Target, bacterial single-strand binding protein: MKQEMMNINANLVAEPIFSSFEKDGETVEVVNFALVKKYGKGKEYINCAAYGEKVETAKDFVKGDLIHIFGYFKEREKDGKTYKNFLVKSYNKIEKKENKEEE

Starting nanobody, numbered sequentially along its chain: QVQLVETGGGLVQPGGSLRLSCAASGFTVKHNLMGWARQVPGKGLEWVSRIQATGRTYYQDSVKGRFTISRDNAKSTVYLQMNSLKPEDTAVYYCAKVTLEGGKIQYLWGQGTQVTVSS

A model of the two together, with the target as the first chain:
Amino acid sequence: MKQEMMNINANLVAEPIFSSFEKDGETVEVVNFALVKKYGKGKEYINCAAYGEKVETAKDFVKGDLIHIFGYFKEREKDGKTYKNFLVKSYNKIEKKENKEEE
Amino acid sequence: QVQLVETGGGLVQPGGSLRLSCAASGFTVKHNLMGWARQVPGKGLEWVSRIQATGRTYYQDSVKGRFTISRDNAKSTVYLQMNSLKPEDTAVYYCAKVTLEGGKIQYLWGQGTQVTVSS
């Protein structure tokens, strides 16, 4: 199903939403978050999902953070509508270079 | 089917306390982002507090240290304990379930409960 693995850098739109569900007696953790990538005067939104232990990375994300995501787009249908989500394989916040001075 | 019902509002003097309850039906509270918002007279709707499925909480600056969000998953209930109440806390308080579906935030709101802080 994953046909094109992609690397994308984009900014976090809002605080990630954490949820979970039960599968075969086990709790599966989920994080959903949206990123925005600007192109000149336009915008593209990327709807991301990460599962399991991978959700941990998103727990310190703040609105506006620059996020690198690696993974692939997957389409799904719900209630007759088609949704396109980025299934995250790995990701990280891109941070500014730290000052070398210490207190 | 899927619904939220708030209770526990009322009239209270400044400095007093109230505990709001939000009874949820049709879904599992512990697996979802839940929150409390309020409609202050003459103003728009504003977030007060949220609790993520992970248990992590958020509070608006004006209520930090005074309000506490919690949940009882066995009773499918979310609570807002409000201490040291001020007249500015007067509002209709709404419970919410928050999800992200197709990149859009979806809300399920309760009917609201009035909190009035006045002498």
């Amino acid at each position: 199903m994953k046909q094109e693995m992609m690397n994308i850098n984009a900014n976090l739109v809002a605080e990630p939403i954490f949820s979970s569900f039960e599968k075969d007696g086990e709790t599966v953790e989920v994080v959903n978050f949206a990123l925005v990538k600007k192109y000149g005067k336009g915008k593209e939104y990327i709807n991301c999902a990460a599962y399991g232990e991978k959700v941990e990375t998103a727990k310190d994300f703040v609105k506006g953070d620059l996020i690198h995501i690696f993974g692939y787009f997957k389409e799904r249908e719900k209630d007759g509508k088609t949704y396109k989500n980025f299934l995250v394989k790995s990701y990280n916040k891109i941070e500014k270079k730290e000052n070398k001075e210490e207190e | 089917q899927v619904q939220l019902v708030e209770t526990g509002g009322g009239l209270v003097q400044p400095g007093g306390s109230l505990r709001l309850s939000c009874a949820a039906s049709g879904f599992t509270v512990k697996h979802n982002l839940m929150g409390w918002a309020r409609q202050v007279p003459g103003k728009g709707l504003e977030w007060v507090s949220r609790i993520q499925a992970t248990g992590r909480t958020y509070y608006q600056d004006s209520v930090k240290g005074r309000f506490t969000i919690s949940r009882d998953n066995a009773k499918s209930t979310v609570y807002l304990q409000m201490n040291s109440l001020k007249p500015e806390d007067t509002a209709v308080y709404y419970c919410a379930k928050v999800t992200l579906e197709g990149g859009k935030i979806q809300y399920l709101w309760g009917q609201g409960t009035q909190v009035t802080v006045s002498s």

Every structure and binding outcome here is computed, not measured in an experiment.

## Candidate 1: p.Thr54Tyr

Binder Thr54, in CDR2, rests against target Phe18. Is p.Thr54Tyr predicted to harm or help the complex?

Result: It helps, and is carried forward. Tyr54 touches target Phe18, Glu56 and Lys59, so its longer reach may be useful. The pose also shifts, moving binder His31 from target Ser20 to Ser19 and Glu29.

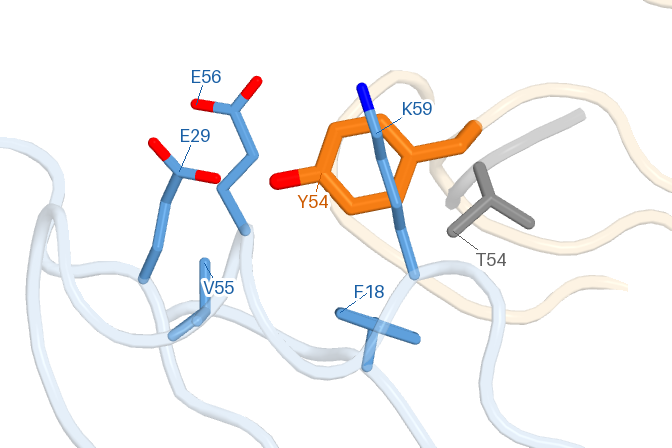
The p.Thr54Tyr swap, old binder overlaid on the new pose, with the old side chain gray, the new orange, and target residues including Phe18, Glu56 and Lys59 blue. Only one of the repeated predictions is pictured each time, with dashes for its possible hydrogen bonds; the discussion ignores those that don't recur across predictions.

## Candidate 2: p.Tyr54Ile

Binder Tyr54 spans target Phe18, Glu56 and Lys59. Does p.Tyr54Ile make a stronger predicted partner than the best design so far?

Result: No, an equivalent one, so tyrosine stays. Ile54 loses only Glu56, and binder His31 returns to target Ser20. Nonpolar contact may matter more here than a ring.

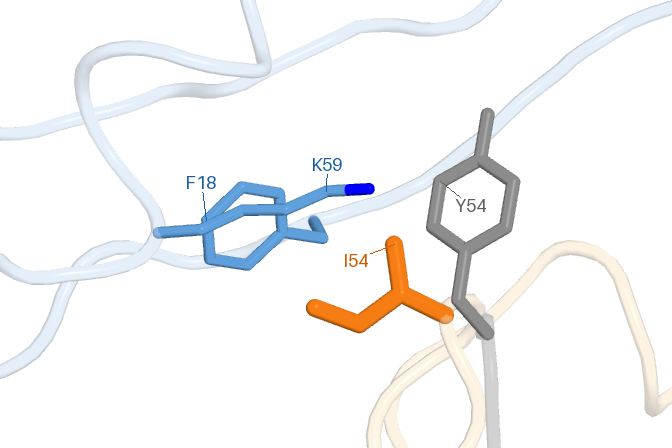
The p.Tyr54Ile swap by target Phe18 and Lys59, old binder overlaid on the new pose.

## Candidate 3: p.Gln52Tyr

Binder Gln52 hydrogen-bonds to the backbone of target Pro16 and touches Phe18. Where does p.Gln52Tyr stand in predicted binding?

Result: Far behind the best design so far, with no reliable pose. A rigid ring probably cannot reproduce the slimmer amide's backbone bond.

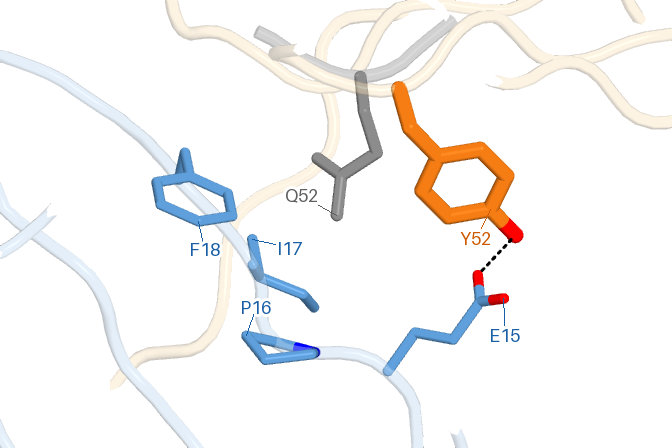
The p.Gln52Tyr swap beside target Pro16 and Phe18.

## Candidate 4: p.Arg56Asn

Binder Arg56, in CDR2, only grazes target Asp60, Phe61 and Val62. Is p.Arg56Asn harmful or helpful to the modelled complex?

Result: Very harmful, leaving the nanobody's placement uncertain. Arginine's faint contacts don't explain this, though its positive charge may suit the acidic residues nearby.

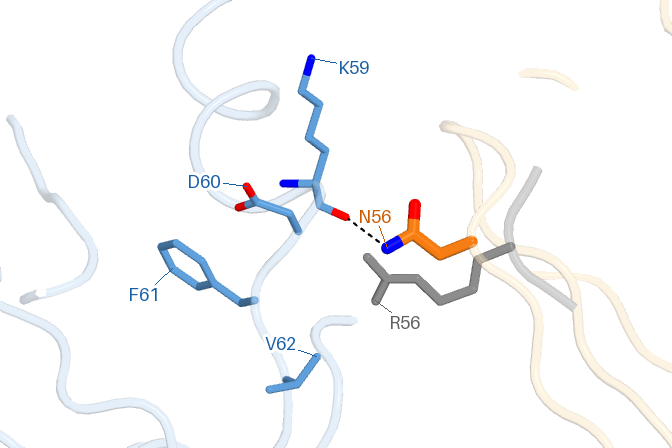
The p.Arg56Asn swap near target Asp60, Phe61 and Val62.

## Candidate 5: p.His31Trp

Binder His31, in CDR1, pairs backbones with target Ser19 and hydrogen-bonds to Glu29. Does p.His31Trp give the target a stronger predicted partner?

Result: No, a much weaker one, without a convincing pose. Tryptophan may be too bulky to preserve those bonds.

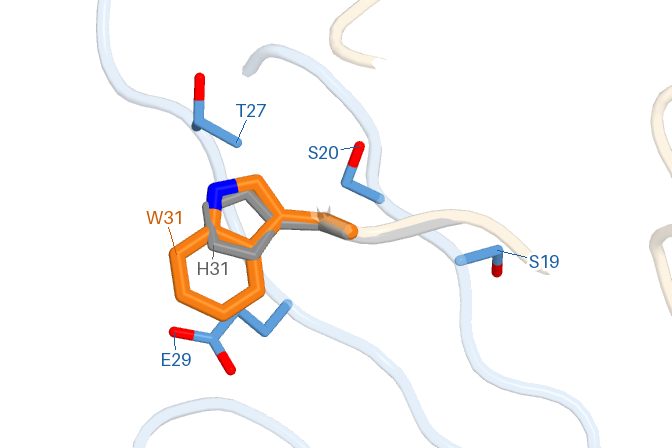
The p.His31Trp swap beside target Ser19 and Glu29.

## Candidate 6: p.Gly102Tyr

Binder Gly102, in CDR3, brushes target Asn47, Tyr83 and Asn85. Where does p.Gly102Tyr stand against the best design so far?

Result: Ahead in predicted binding, and it is kept. Tyr102 lies against target Tyr83 and Asn85, and its backbone hydrogen-bonds to Asn47. The ring likely covers strand surface that glycine leaves bare.

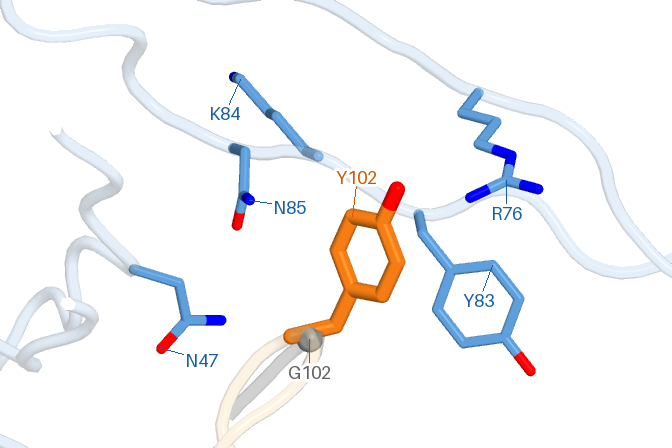
The p.Gly102Tyr swap among target Asn47, Tyr83 and Asn85.

## Candidate 7: p.Tyr54Asp

Binder Tyr54 now contacts target Phe18 and Lys59. Is p.Tyr54Asp expected to harm or help binding?

Result: It harms it greatly, and no dependable pose emerges. Stripping water from a short, charged side chain beside Phe18 is probably costly, even with a lysine nearby.

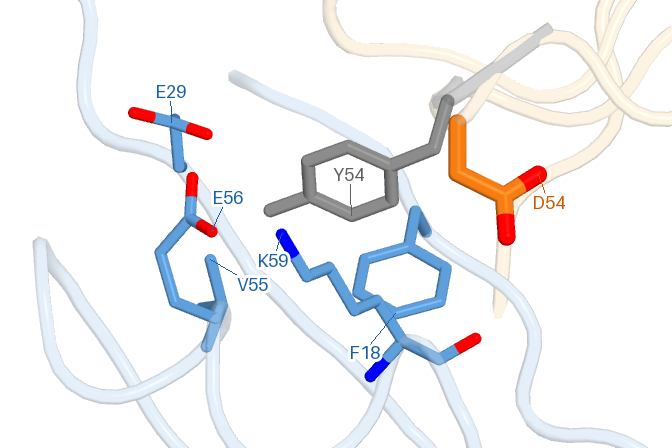
The p.Tyr54Asp variant overlaid on the earlier pose, by target Phe18 and Lys59.

## Candidate 8: p.His31Tyr/p.Leu33Gln

Binder His31 bonds to target Ser19 and Glu29, while binder Leu33 touches target Ile17 and pairs backbones with Phe18. Does p.His31Tyr/p.Leu33Gln make a stronger predicted partner?

Result: No, a far weaker one. Both backbone bonds survive, but the Glu29 hydrogen bond and Ile17 contact disappear, and binder Gln52 and Arg56 lose contacts too. Either swap could be responsible.

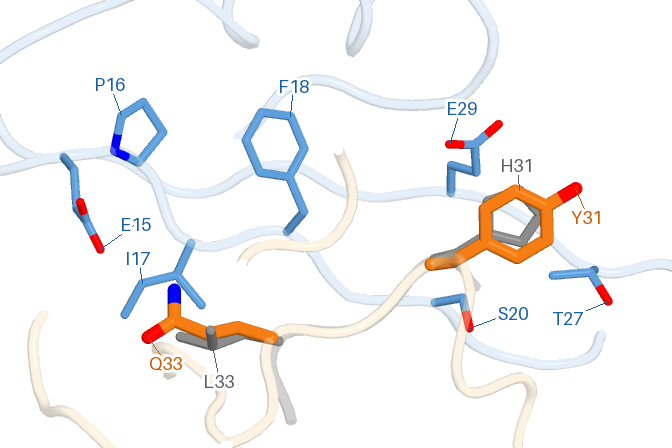
The p.His31Tyr/p.Leu33Gln swaps near target Ile17, Phe18 and Glu29.

## Candidate 9: p.Arg56Tyr

Binder Arg56 now forms a salt bridge with target Glu15 and hydrogen-bonds to the Lys59 backbone. Where does p.Arg56Tyr stand in predicted binding?

Result: Behind the best design so far. Tyr56 touches Glu15 and bonds to it through its backbone, but binder Tyr58 loses its own hold on Glu15. A neutral ring apparently cannot replace the charge pairing.

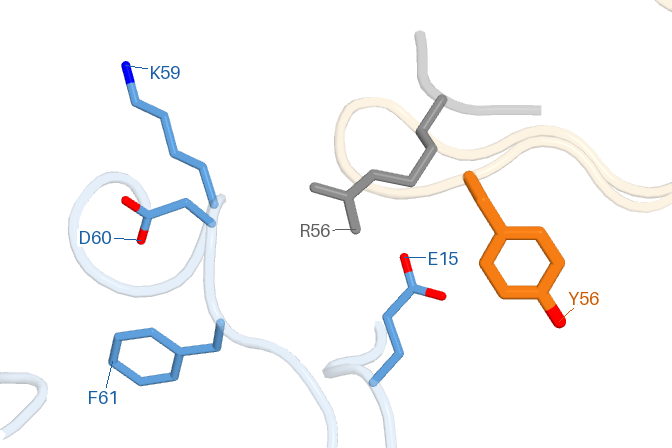
The p.Arg56Tyr swap beside target Glu15 and Lys59.

## Candidate 10: p.Leu33Ile

Binder Leu33 sits against target Ile17 and pairs backbones with Phe18. Is p.Leu33Ile harmful or helpful to the modelled complex?

Result: Very harmful, with no trustworthy pose. Isoleucine is leucine's size but branches closer to the backbone, which may disturb that pairing.

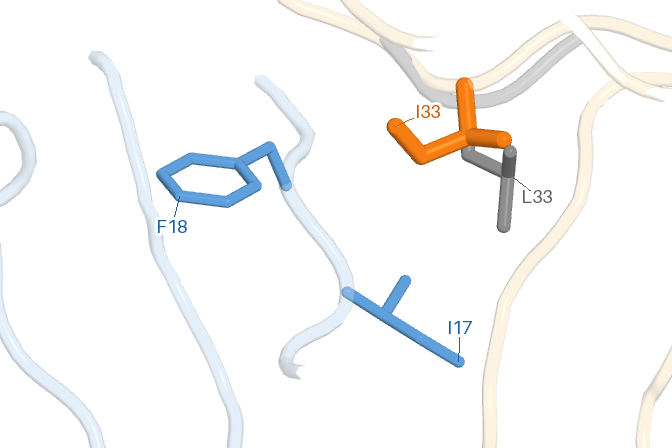
The p.Leu33Ile variant overlaid on the earlier pose, by target Ile17 and Phe18.

## Candidate 11: p.Arg56Glu

Binder Arg56 engages target Glu15 and the Lys59 backbone. Does p.Arg56Glu give the target a stronger predicted partner?

Result: No, a much weaker one. Glu56 makes no lasting contact, and binder Gln52 slips off target Phe18. Repulsion from the negative Glu15 is a likely cause.

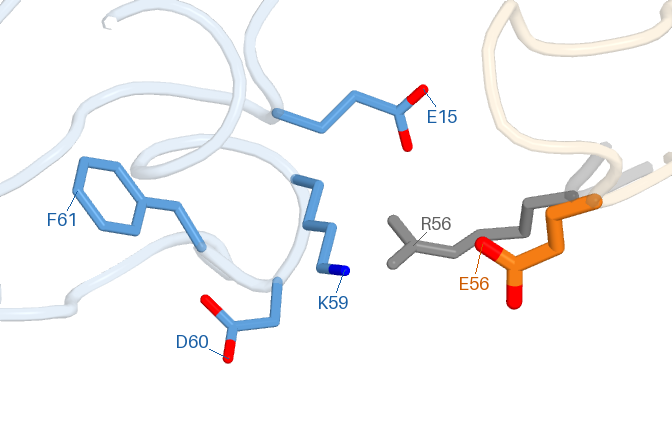
The p.Arg56Glu swap near target Glu15, Lys59 and Asp60.

## Candidate 12: p.Tyr54Asn

Binder Tyr54 leans on target Phe18 and Lys59. Where does p.Tyr54Asn stand against the best design so far?

Result: Far behind in predicted binding. Asn54 keeps only Phe18, and binder His31 trades target Ser19 and Glu29 for Ser20 and Glu22. Since asparagine is neutral, polarity rather than charge alone may also be aspartate's problem.

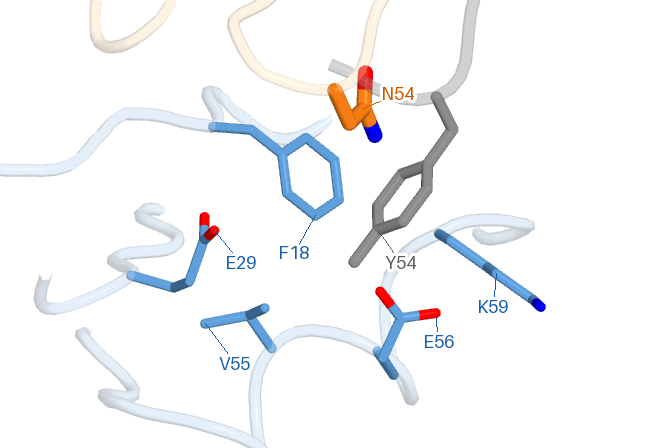
The p.Tyr54Asn swap beside target Phe18 and Lys59.

## Candidate 13: p.Tyr54Trp/p.Leu100His

Binder Tyr54 meets target Phe18 and Lys59, while CDR3's Leu100 meets target Ile17, Asn32 and Phe33. Is p.Tyr54Trp/p.Leu100His predicted to harm or help?

Result: It does substantial harm. Trp54 retains both contacts and binder Thr28 gains a hydrogen bond to target Thr27, but His100 keeps only Asn32. Losing Ile17 may matter, although tryptophan's bulk could too.

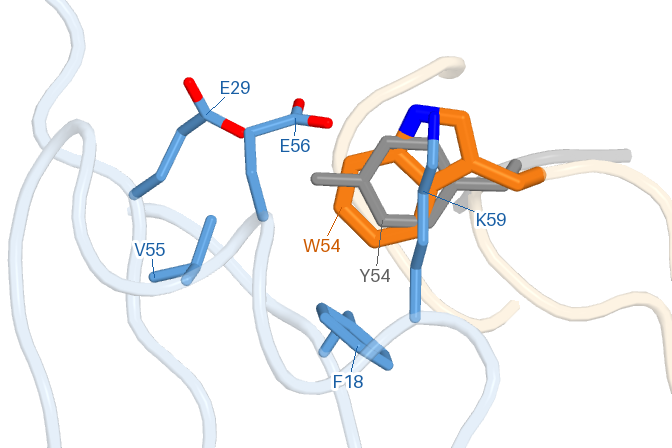
The p.Tyr54Trp swap beside target Phe18 and Lys59.

## Candidate 14: p.Arg56Tyr/p.Gly103Ser

Binder Arg56 bonds to target Glu15 and Lys59, while CDR3's Gly103 skims target Asn47. Does p.Arg56Tyr/p.Gly103Ser make a stronger predicted partner?

Result: No, a far weaker one. Ser103 hydrogen-bonds to target Asn47 and Asn85, but Glu15 loses its salt bridge and its bond to binder Tyr58. The drop exceeds that of p.Arg56Tyr alone, suggesting serine adds a cost, perhaps by restricting the loop.

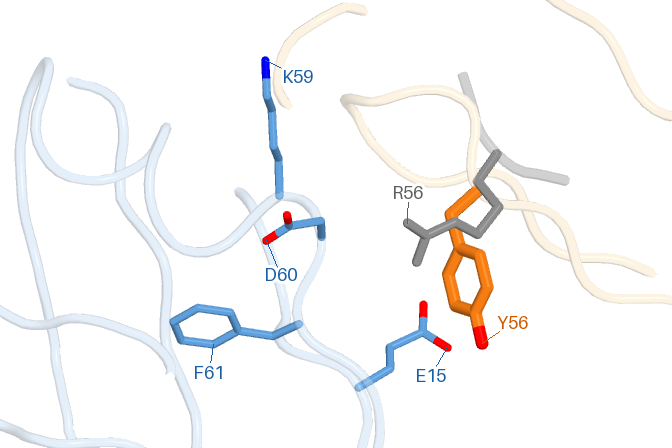
The p.Arg56Tyr swap near target Glu15 and Lys59.

## Candidate 15: p.Leu100Ser

Binder Leu100 covers target Ile17, Asn32 and Phe33. Where does p.Leu100Ser stand in predicted binding?

Result: About level with the best design so far, so leucine stays. Ser100 still reaches Ile17 and Asn32, suggesting that the Phe33 contact is dispensable.

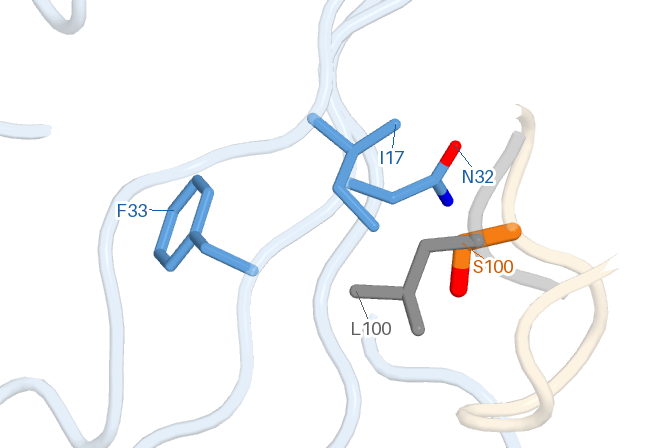
The p.Leu100Ser swap among target Ile17, Asn32 and Phe33.

## Candidate 16: p.Tyr54Thr/p.Thr99Trp

Binder Tyr54 touches target Phe18 and Lys59, while CDR3's Thr99 hardly reaches target Ile17 and Ser19. Is p.Tyr54Thr/p.Thr99Trp harmful or helpful to the modelled complex?

Result: Helpful, and both swaps are kept. Thr54 holds both contacts, while Trp99 still only grazes the target. Binder His31 gains target Ser20, and binder Leu100 loses Phe33. These contacts don't explain the gain, and neither swap can be credited alone.

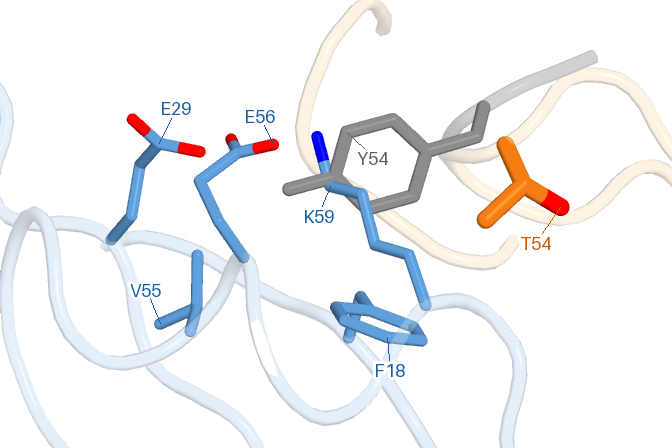
The p.Tyr54Thr swap beside target Phe18 and Lys59.

## What this target wants

Candidate 16 is the best overall, with far better predicted binding than the start. Position 54 is back to threonine, so the net change is p.Thr99Trp/p.Gly102Tyr.

Final design: QVQLVETGGGLVQPGGSLRLSCAASGFTVKHNLMGWARQVPGKGLEWVSRIQATGRTYYQDSVKGRFTISRDNAKSTVYLQMNSLKPEDTAVYYCAKVWLEYGKIQYLWGQGTQVTVSS

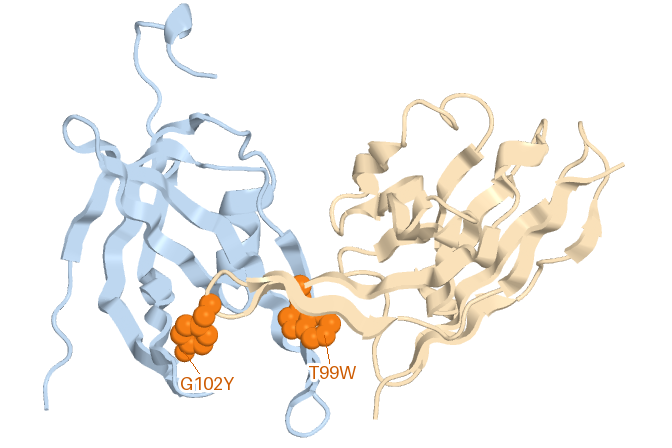
The final complex, target pale blue and binder pale orange, with binder Trp99 and Tyr102 side chains as orange spheres.

The predictions favor a binder that follows the target from Glu15 to Ser20, with backbone pairing from binder His31 and Leu33. They prefer histidine bonding to target Glu29, leucine against Ile17, and binder Gln52's amide by the Pro16 backbone. Target Glu15 is best matched by a positive Arg56, supported by binder Tyr58.

At binder position 54, they favor some nonpolar surface against target Phe18 and Lys59: tyrosine, isoleucine or, alongside Trp99, threonine. In CDR3, they reward Tyr102's ring against target Tyr83 and Asn85, and accept leucine or serine at 100.

The predictions argue against aspartate or asparagine at 54, losing the positive charge at 56, larger rings at 31 or 52, and even the modest change to isoleucine at 33.